# Reading a nanobody interface on a Flammeovirga DUF4625 protein

An arginine stands out from a strand of this target, a DUF4625 domain-containing protein from Flammeovirga, amid a surface of aromatic, aliphatic and acidic side chains. The binder facing it is a nanobody. All structures and outcomes here are computed, so every statement about binding is a prediction rather than a measurement.

Target sequence: MIKNIHQLFLYSLLVFFLFNCQTEENVSKDIMQIESLTSEIVSFSETDQFLEVIAKVDYVDMSYLRVDIHSMNQNISSWDVTHIYNDLDNYTFHGQFSIPEGAYGEYEIIIYLSDKENNIISKNIPVFIEP

Starting nanobody: QVQLQESGGGLVQPGGSLRLSCAASGDFSSINVVGWYRQAPGHQRELVAVKLGRGSPDYTESVKGRFTISRDNARKMVYLQMNSLKPEDTAVYYCNAERFPDDYSPGDFDDYWGQGTQVTVSS

Structure prediction before any mutation:
Amino acid sequence: MIKNIHQLFLYSLLVFFLFNCQTEENVSKDIMQIESLTSEIVSFSETDQFLEVIAKVDYVDMSYLRVDIHSMNQNISSWDVTHIYNDLDNYTFHGQFSIPEGAYGEYEIIIYLSDKENNIISKNIPVFIEP
Amino acid sequence: QVQLQESGGGLVQPGGSLRLSCAASGDFSSINVVGWYRQAPGHQRELVAVKLGRGSPDYTESVKGRFTISRDNARKMVYLQMNSLKPEDTAVYYCNAERFPDDYSPGDFDDYWGQGTQVTVSS
């Protein structure tokens, strides 16, 4: 009689633990994604400005990360940027891009992340470059 | 809408050169990005070269200094000049064109592909 009561209690606890394990919050972290994309304008000297771009990403097997920066207000601008990166440190992209003289106005920064199965995702943010 | 057609692939010896051409039809003037991708036997498709607008192009590390992408808007052409070819450059090469969205929504872009042209580098 007592052994049967303990066995029922053990089964109840086992089911409870298994059910709780199945509700883990981070199951989706194995999916390729761009968690954050931020930028700021950084002055290295009185005359030199850089656009700093930081992206935190998730992936299993990365093929490339691509960064595009382009003007939102013109088909042609004094500053267009595209770069390919085949490796990252600690799932973080950190780029610094010299802002040329005359590159002012509204710009868009786009990050593309591709895996080895040809899946591609992207994320974009605006940036305004003061004259 | 844009349609792309590659040409200029073929068989070449190691150290040789080829020039791939990509003829566009339709509204090529609306295309923001042109690129070349390749797929080798037993591998997934990889980015080779990309050019945004009139800015400087970039390349995957294995082809830097050997390959040059260019765009001719008047002729609606994209080119890939390939010099110092190696056996590991053997692949089907695809022309790609992209149109950016007007807003800040991720993944809102149009993507156009050619049919591919075979490049084979062997002795």
């Amino acid at each position: 009689m007592i052994k049967n009561i303990h066995q029922l209690f053990l089964y109840s606890l086992l089911v409870f633990f298994l059910f709780n394990c199945q509700t883990e919050e981070n199951v989706s972290k194995d999916i390729m994604q761009i968690e954050s994309l931020t930028s700021e304008i950084v002055s290295f000297s009185e005359t030199d400005q850089f656009l700093e771009v930081i992206a935190k990403v998730d992936y299993v097997d990365m093929s490339y990360l691509r960064v595009d920066i382009h003007s939102m207000n013109q088909n042609i601008s004094s500053w267009d940027v595209t770069h390919i990166y085949n490796d990252l440190d600690n799932y973080t992209f950190h780029g610094q891009f010299s802002i040329p003289e005359g590159a002012y106005g509204e710009y868009e920064i786009i990050i593309y992340l591709s895996d080895k199965e040809n899946n591609i995702i992207s994320k974009n943010i605006p940036v305004f470059i003061e004259p | 809408q844009v349609q792309l057609q590659e040409s200029g692939g073929g068989l070449v010896q190691p150290g040789g050169s080829l020039r791939l051409s990509c003829a566009a039809s339709g509204d090529f003037s609306s295309i923001n990005v042109v690129g070349w991708y390749r797929q080798a036997p037993g591998h997934q498709r990889e980015l080779v070269a990309v050019k945004l607008g009139r800015g400087s192009p970039d390349y995957t590390e294995s082809v830097k200094g050997r390959f040059t992408i260019s765009r001719d808007n008047a002729r609606k052409m994209v080119y890939l000049q390939m010099n110092s070819l190696k056996p590991e450059d053997t692949a089907v090469y695809y022309c790609n064109a992209e149109r950016f969205p007007d807003d800040y929504s991720p993944g809102d872009f149009d993507d156009y592909w050619g049919q591919g042209t075979q490049v084979t580098v062997s002795s």

Numbering runs sequentially along each chain, with no antibody scheme. Each variant alters the nanobody and is compared with the reference, the best design up to that point.

## Variant 1

Would you expect changing asparagine 32 to tyrosine, aspartate 103 to proline and aspartate 111 to glutamine to destabilise the complex?

No, it is predicted to be greatly stabilised, and this variant becomes the reference. None of the original residues holds a steady contact. In CDR1, the new Tyr32 packs on target His70 and hydrogen-bonds to target Asp80, while Pro103 and Gln111 in CDR3 remain uninvolved. The tyrosine's longer reach may explain the gain, but removing negative charge near an acidic target could also help.

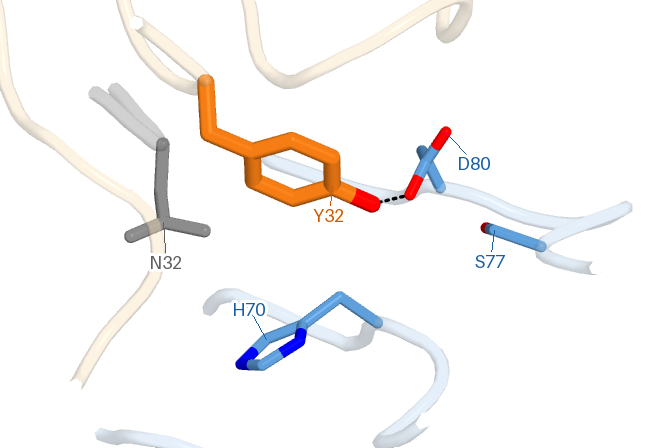
Asparagine 32 to tyrosine beside target His70, Ser77 and Asp80, with the old side chain gray, the new one orange and target residues blue. Dashes in these pictures mark polar contacts in a single prediction; the text counts only contacts that most of the models share.

## Variant 2

What does changing phenylalanine 100 to serine do to affinity for the target?

It reduces predicted affinity. In CDR3, Phe100 rests against target His70, Met72 and Gln74, whereas serine makes no lasting contact. The small polar side chain probably cannot cover the surface that the ring does.

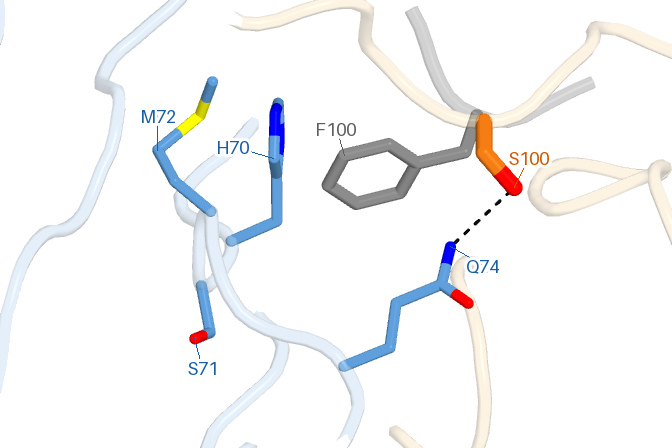
Phenylalanine 100 to serine near target His70, Met72 and Gln74.

## Variant 3

Does changing leucine 52 to histidine, glutamate 98 to tryptophan and phenylalanine 100 to glutamine make a better or a worse binder?

A far worse one, by prediction, with no reliable pose. In the reference, Leu52 in CDR2 packs on target Asp68, Asp80 and Thr82, while Glu98 in CDR3 forms a salt bridge with target Arg66. Tryptophan cannot supply that charge, and the Phe100 ring is also gone, so several losses may combine.

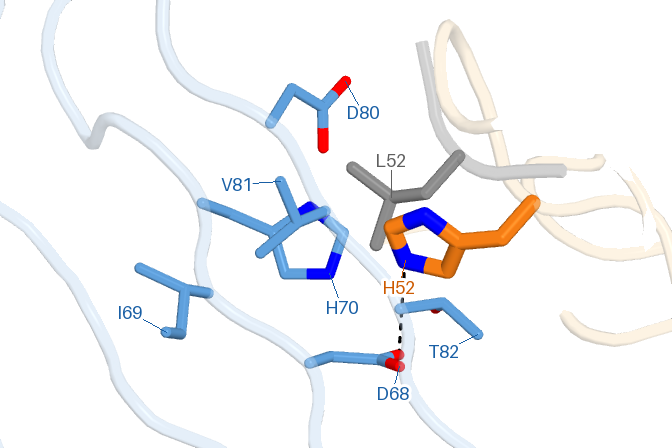
Leucine 52 to histidine near target Asp68, His70, Asp80 and Thr82.

## Variant 4

Would changing valine 50 to threonine destabilise the complex?

Yes, severely according to the model, which finds no convincing pose. Val50 in CDR2 lies against target Thr82 and Ile84. Threonine has nearly the same shape but swaps a methyl for a hydroxyl, which suggests that this spot needs a nonpolar surface.

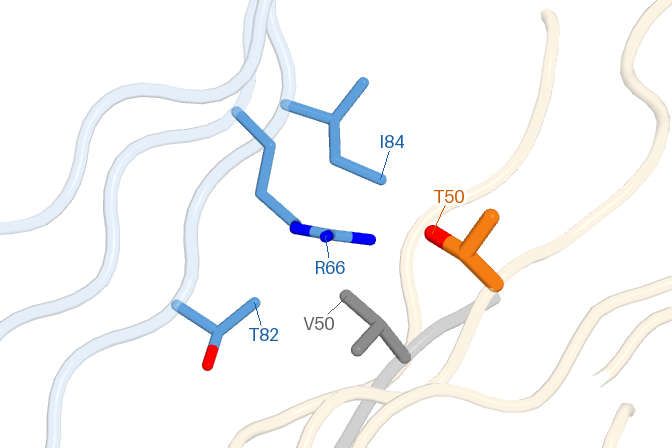
Valine 50 to threonine near target Arg66, Thr82 and Ile84.

## Variant 5

How does affinity respond to changing valine 33 to threonine, leucine 52 to isoleucine and proline 101 to valine?

Predicted affinity stays about level, and the reference is kept. Ile52 retains leucine's contacts and adds target His70 and Val81, while Val101 in CDR3 loses proline's contact with that histidine. Position 33 in CDR1 only grazes target Arg66 either way. Isoleucine appears to be a workable substitute, although gains and losses could be cancelling.

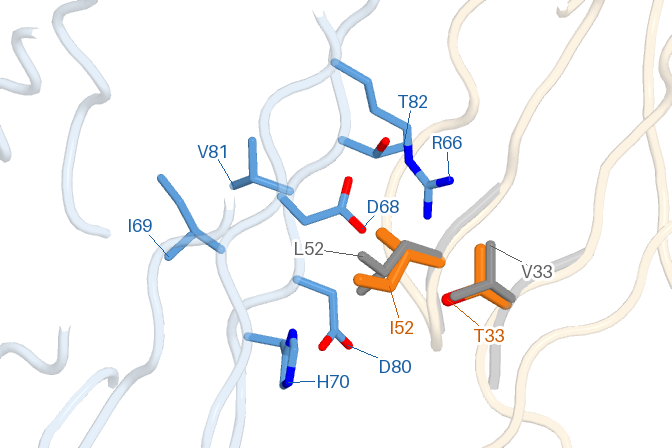
Leucine 52 to isoleucine and valine 33 to threonine near target Arg66, Asp68, His70 and Thr82.

## Variant 6

Is the binder better or worse after changing proline 57 to alanine?

It is predicted to be better, and becomes the reference. Pro57 has no steady contact and Ala57 merely brushes target Thr82, so the benefit is probably indirect, perhaps from letting CDR2 resettle. Nearby, nanobody Leu52 trades target Asp68 for Val81, and nanobody Arg54 gains a hydrogen bond to the backbone of target Ser71 while losing its backbone bond to Asp80.

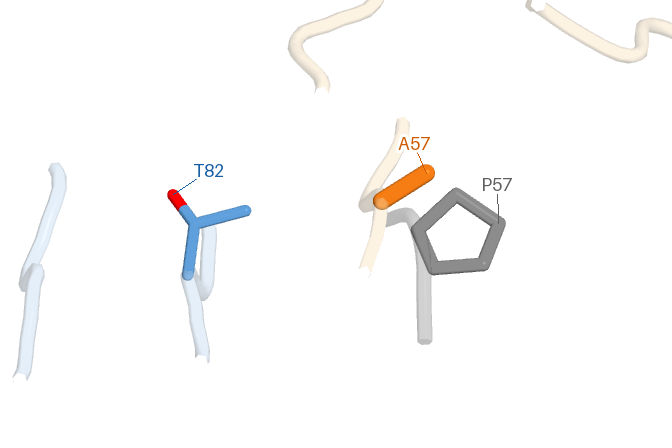
Proline 57 to alanine beside target Thr82.

## Variant 7

Should changing leucine 52 to proline, arginine 54 to alanine and serine 56 to glycine destabilise the complex?

Yes, the predicted destabilisation is large. All three sit in CDR2. Ala54 still touches target Asp80, but loses arginine's salt bridge to it and the hydrogen bonds to target Ser71, Gln74 and Ser77. Gly56 gives up serine's bonds to the backbone of target Asp80 and Thr82, and Pro52 no longer reaches target Val81. The loop's hold seems to loosen throughout.

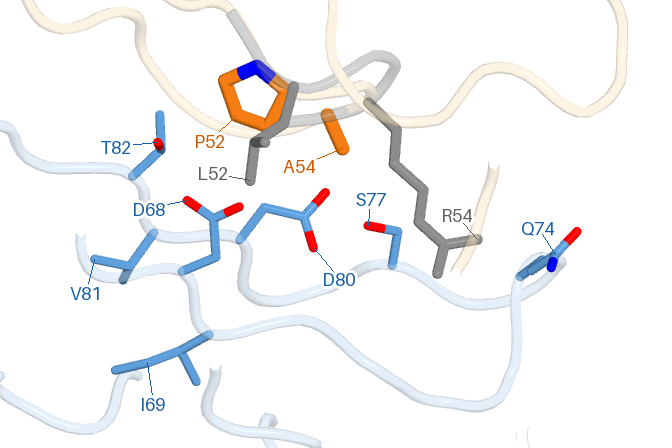
Arginine 54 to alanine and leucine 52 to proline near target Gln74, Ser77, Asp80 and Thr82.

## Variant 8

What happens to affinity on changing valine 33 to isoleucine, aspartate 58 to tyrosine and glutamate 98 to valine?

Predicted affinity falls sharply, and the pose is uncertain. Asp58 in CDR2 normally lies along target Thr82, His83 and Ile84, hydrogen-bonding to the backbone of the last. A bulky tyrosine may not fit there, and Val98 cannot pair with target Arg66. Val33 has little contact to lose.

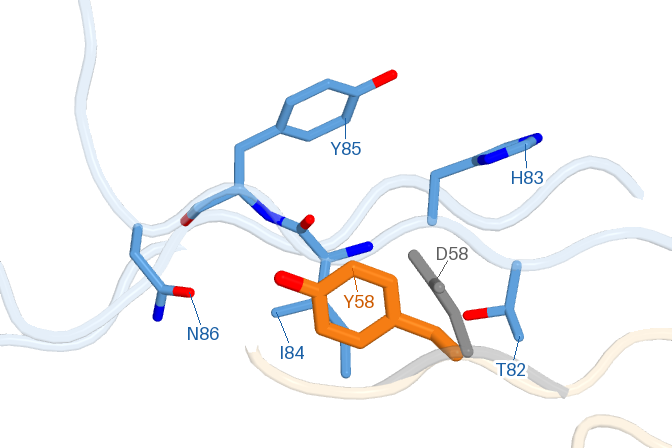
Aspartate 58 to tyrosine near target Thr82, His83 and Ile84, with the variant laid onto the reference pose.

## Variant 9

Do we get a better or a worse binder by changing leucine 52 to aspartate, serine 56 to glycine and phenylalanine 109 to serine?

A much worse one is predicted, without a dependable pose. Aspartate would put negative charge where leucine meets target Asp80, and glycine may loosen the backbone pairing beside it. In CDR3, serine removes the ring that packs on target Tyr112 and Ile120. Any of these could contribute.

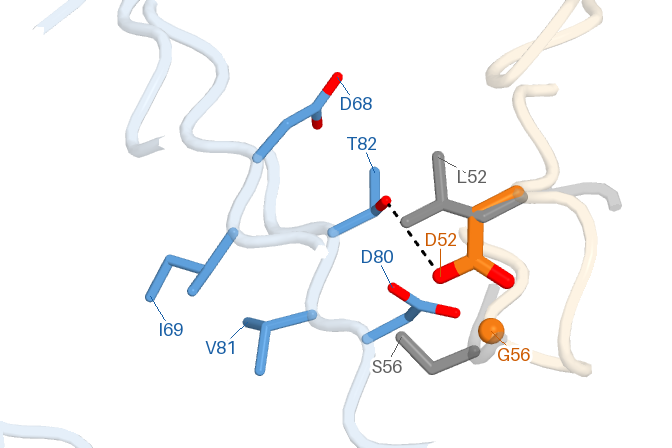
Leucine 52 to aspartate and serine 56 to glycine near target Asp80, Val81 and Thr82.

## Variant 10

Is the complex destabilised by changing leucine 52 to valine, aspartate 58 to asparagine and proline 106 to leucine?

Yes, heavily in the model, which cannot place the nanobody with confidence. Valine shortens the side chain lying on target Asp80, Val81 and Thr82, and asparagine removes the charge beside target Ile84. Leucine may reshape CDR3 where the Pro106 backbone bonds to target Ser122. Even mild-looking changes can be costly together.

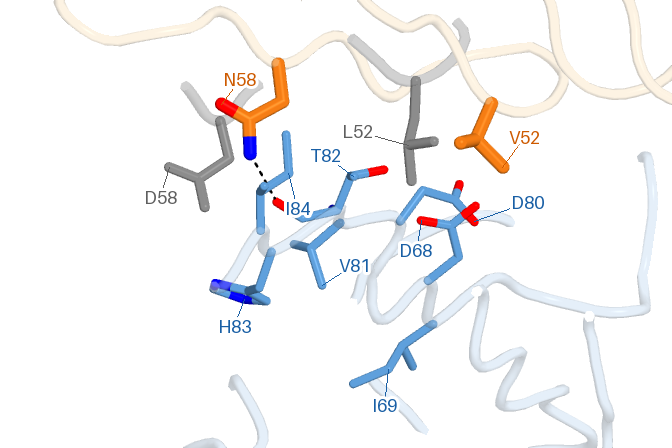
Leucine 52 to valine and aspartate 58 to asparagine along target Asp80 to Ile84.

## Variant 11

Where does affinity go after changing glycine 55 to arginine, serine 56 to tyrosine and aspartate 58 to tyrosine?

Steeply down, by prediction, and no trustworthy pose emerges. In the reference, Gly55 skims target Asp80, while Ser56 and Asp58 bond to the target backbone between Asp80 and Ile84. Three large side chains plausibly crowd this close approach.

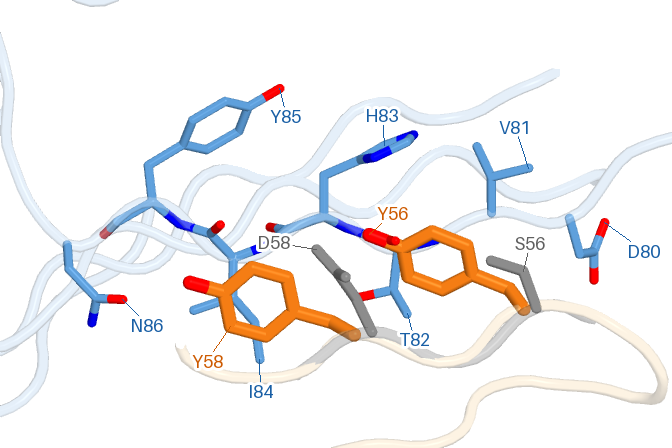
Serine 56 to tyrosine and aspartate 58 to tyrosine along target Asp80 to Asn86, with the variant laid onto the reference pose.

## Variant 12

Would changing glutamate 98 to leucine, proline 106 to lysine and glycine 107 to arginine give a better or a worse binder?

The predicted binder is far worse. Leu98 hardly reaches target Arg66, so the salt bridge disappears. Lys106 packs on target His70 and Ile110 in place of proline's backbone bond to Ser122, and Arg107 just grazes target Asn124, as glycine does Ser122. The new packing apparently cannot offset the lost polar contacts.

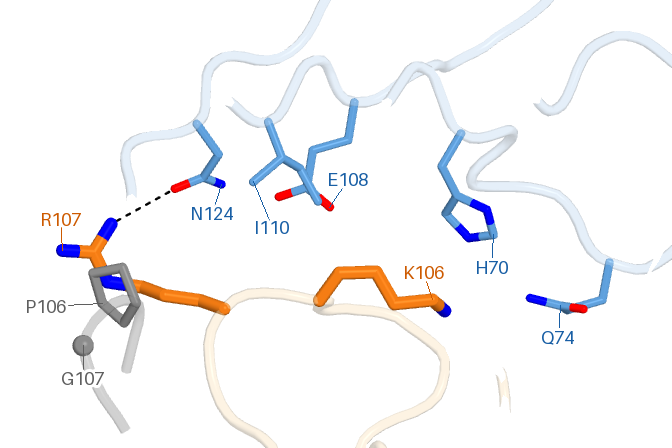
Proline 106 to lysine and glycine 107 to arginine near target His70, Ile110 and Asn124, with the reference laid onto the new pose.

## Variant 13

Do you expect a less stable complex from changing arginine 54 to methionine, glycine 55 to alanine and proline 106 to phenylalanine?

Yes, computed stability drops greatly. Met54 keeps none of arginine's contacts, Ala55 has no steady partner, and neighbouring Ser56 loses its backbone pairing with target Asp80. Phe106 packs on target Asn124 but lacks the bond to Ser122. Disturbance of either loop could be responsible.

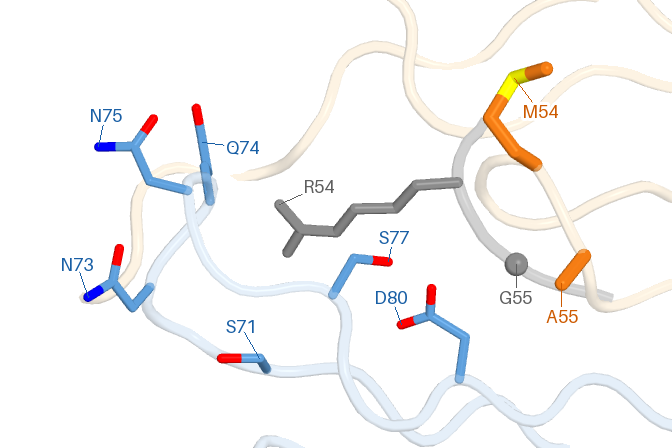
Arginine 54 to methionine and glycine 55 to alanine near target Ser71, Gln74, Ser77 and Asp80.

## Variant 14

What does changing glycine 107 to alanine do to affinity?

It leaves predicted affinity essentially alone, so the reference stays. Gly107 only brushes target Ser122, and alanine has no persistent contact. This part of CDR3 seems to have room for a methyl group without gaining from it.

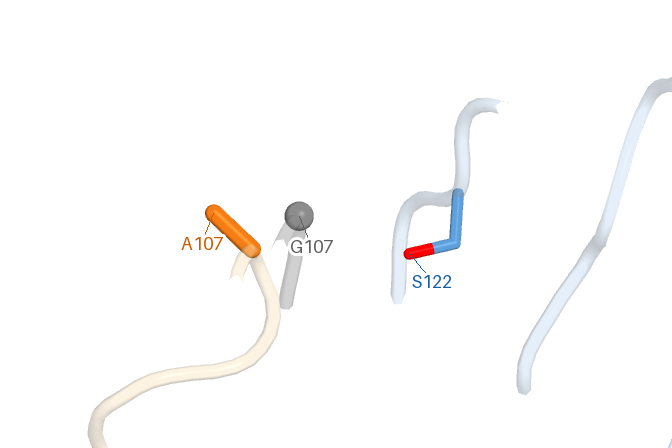
Glycine 107 to alanine beside target Ser122.

## Variant 15

Is a better or a worse binder made by changing valine 33 to alanine, glycine 53 to serine and proline 101 to lysine?

A better one is predicted, and it becomes the reference. Ala33 still only grazes target Arg66, position 53 in CDR2 remains out of contact, and Lys101 loses proline's packing on target His70 and Ile110. These contacts do not explain the gain. Adjustments elsewhere might: nanobody Tyr32 switches its hydrogen bond from target Asp80 to Asp68, while nanobody Phe100 and Pro106 pick up target Ile110 and His70, respectively.

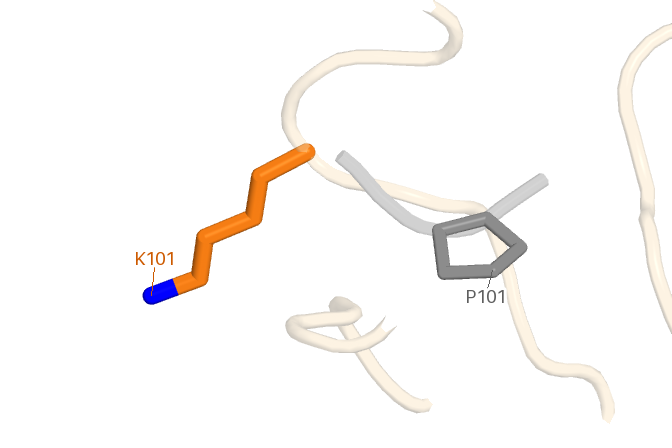
Proline 101 to lysine, with the previous reference laid onto the new pose and no target residue close enough to draw.

## Variant 16

Would you expect changing phenylalanine 109 to leucine to destabilise the complex?

No, stability likely stays the same in the model, and the reference is retained. Both side chains pack on target Tyr112, suggesting that a sizeable hydrophobic group is enough and need not be aromatic.

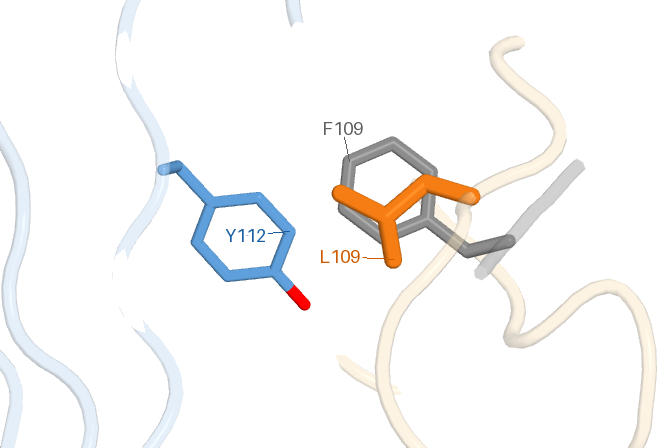
Phenylalanine 109 to leucine against target Tyr112.

## Variant 17

How is affinity affected by changing arginine 54 to tyrosine, aspartate 58 to proline and tyrosine 59 to leucine?

It is predicted to fall a long way, leaving no credible pose. In this reference, Arg54 only skims the target loop around Gln74, and Tyr59 only skims target Ile84. Asp58 has the most to lose, since proline would constrain CDR2 and remove the carboxylate beside the target backbone, but its role is not isolated.

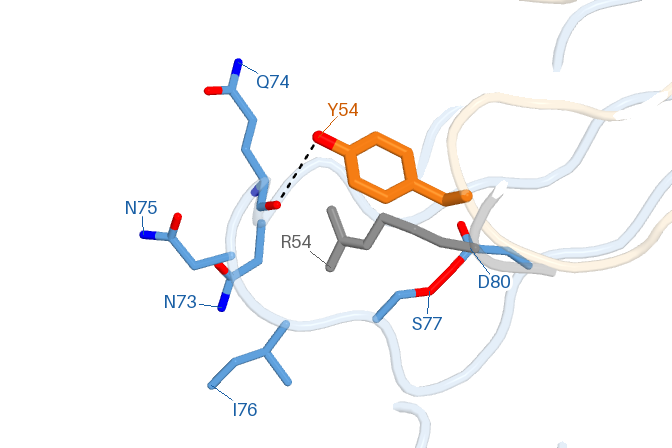
Arginine 54 to tyrosine near target Gln74, Asn75, Ile76 and Asp80.

## Variant 18

Does changing serine 29 to leucine, aspartate 102 to asparagine and glycine 107 to alanine yield a better or a worse binder?

Neither; predicted binding is comparable, and the reference stands. Position 29 in CDR1 and position 102 in CDR3 make no steady contact before or after. Ala107 exchanges glycine's backbone bond to target Tyr112 for one to Ser122 and packs on target Asn124, apparently an even trade.

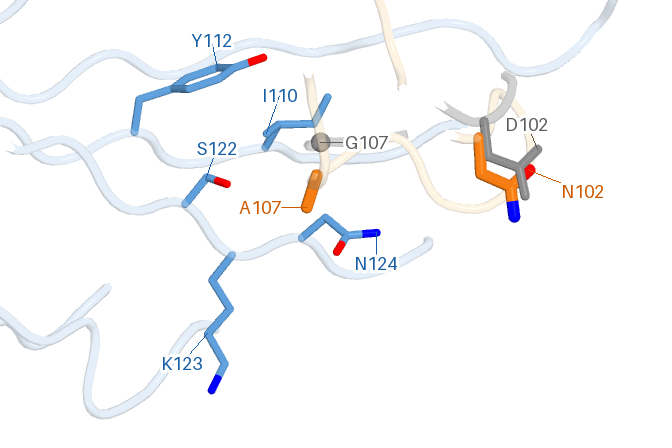
Glycine 107 to alanine and aspartate 102 to asparagine, shown with target Tyr112, Ser122 and Asn124.

## What the target asks of a binder

Variant 15 is the best design overall, with a confidently modelled interface and far better predicted binding than the start. It carries Tyr32, Ala33, Ser53, Ala57, Lys101, Pro103 and Gln111.

Final nanobody: QVQLQESGGGLVQPGGSLRLSCAASGDFSSIYAVGWYRQAPGHQRELVAVKLSRGSADYTESVKGRFTISRDNARKMVYLQMNSLKPEDTAVYYCNAERFKDPYSPGDFDQYWGQGTQVTVSS

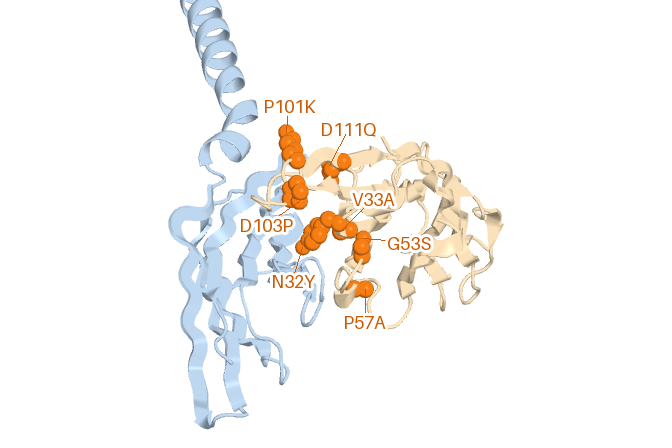
The final complex, with the target pale blue, the nanobody pale orange and side chains that differ from the start as orange spheres.

The predictions favor a CDR2 that lies closely along target Asp80 to Ile84, with nonpolar Val50, leucine or isoleucine at 52, and compact, hydrogen-bonding Ser56 and Asp58. Alanine is preferred to proline at 57. Nanobody framework residue Leu47 extends the packing to target Tyr64 and Ile84.

Across the rest of the site, they favor aromatic Tyr32 and Phe100 on target His70, acidic Glu98 opposite target Arg66, and phenylalanine or leucine at 109 against target Tyr112.

The clearest changes to avoid are a hydroxyl at nanobody position 50 and a small polar residue at 100. Replacing Arg54, Ser56, Asp58, Glu98 or Pro106, or crowding CDR2 with large side chains, also accompanies large predicted losses, though only in combinations that leave each change's share uncertain.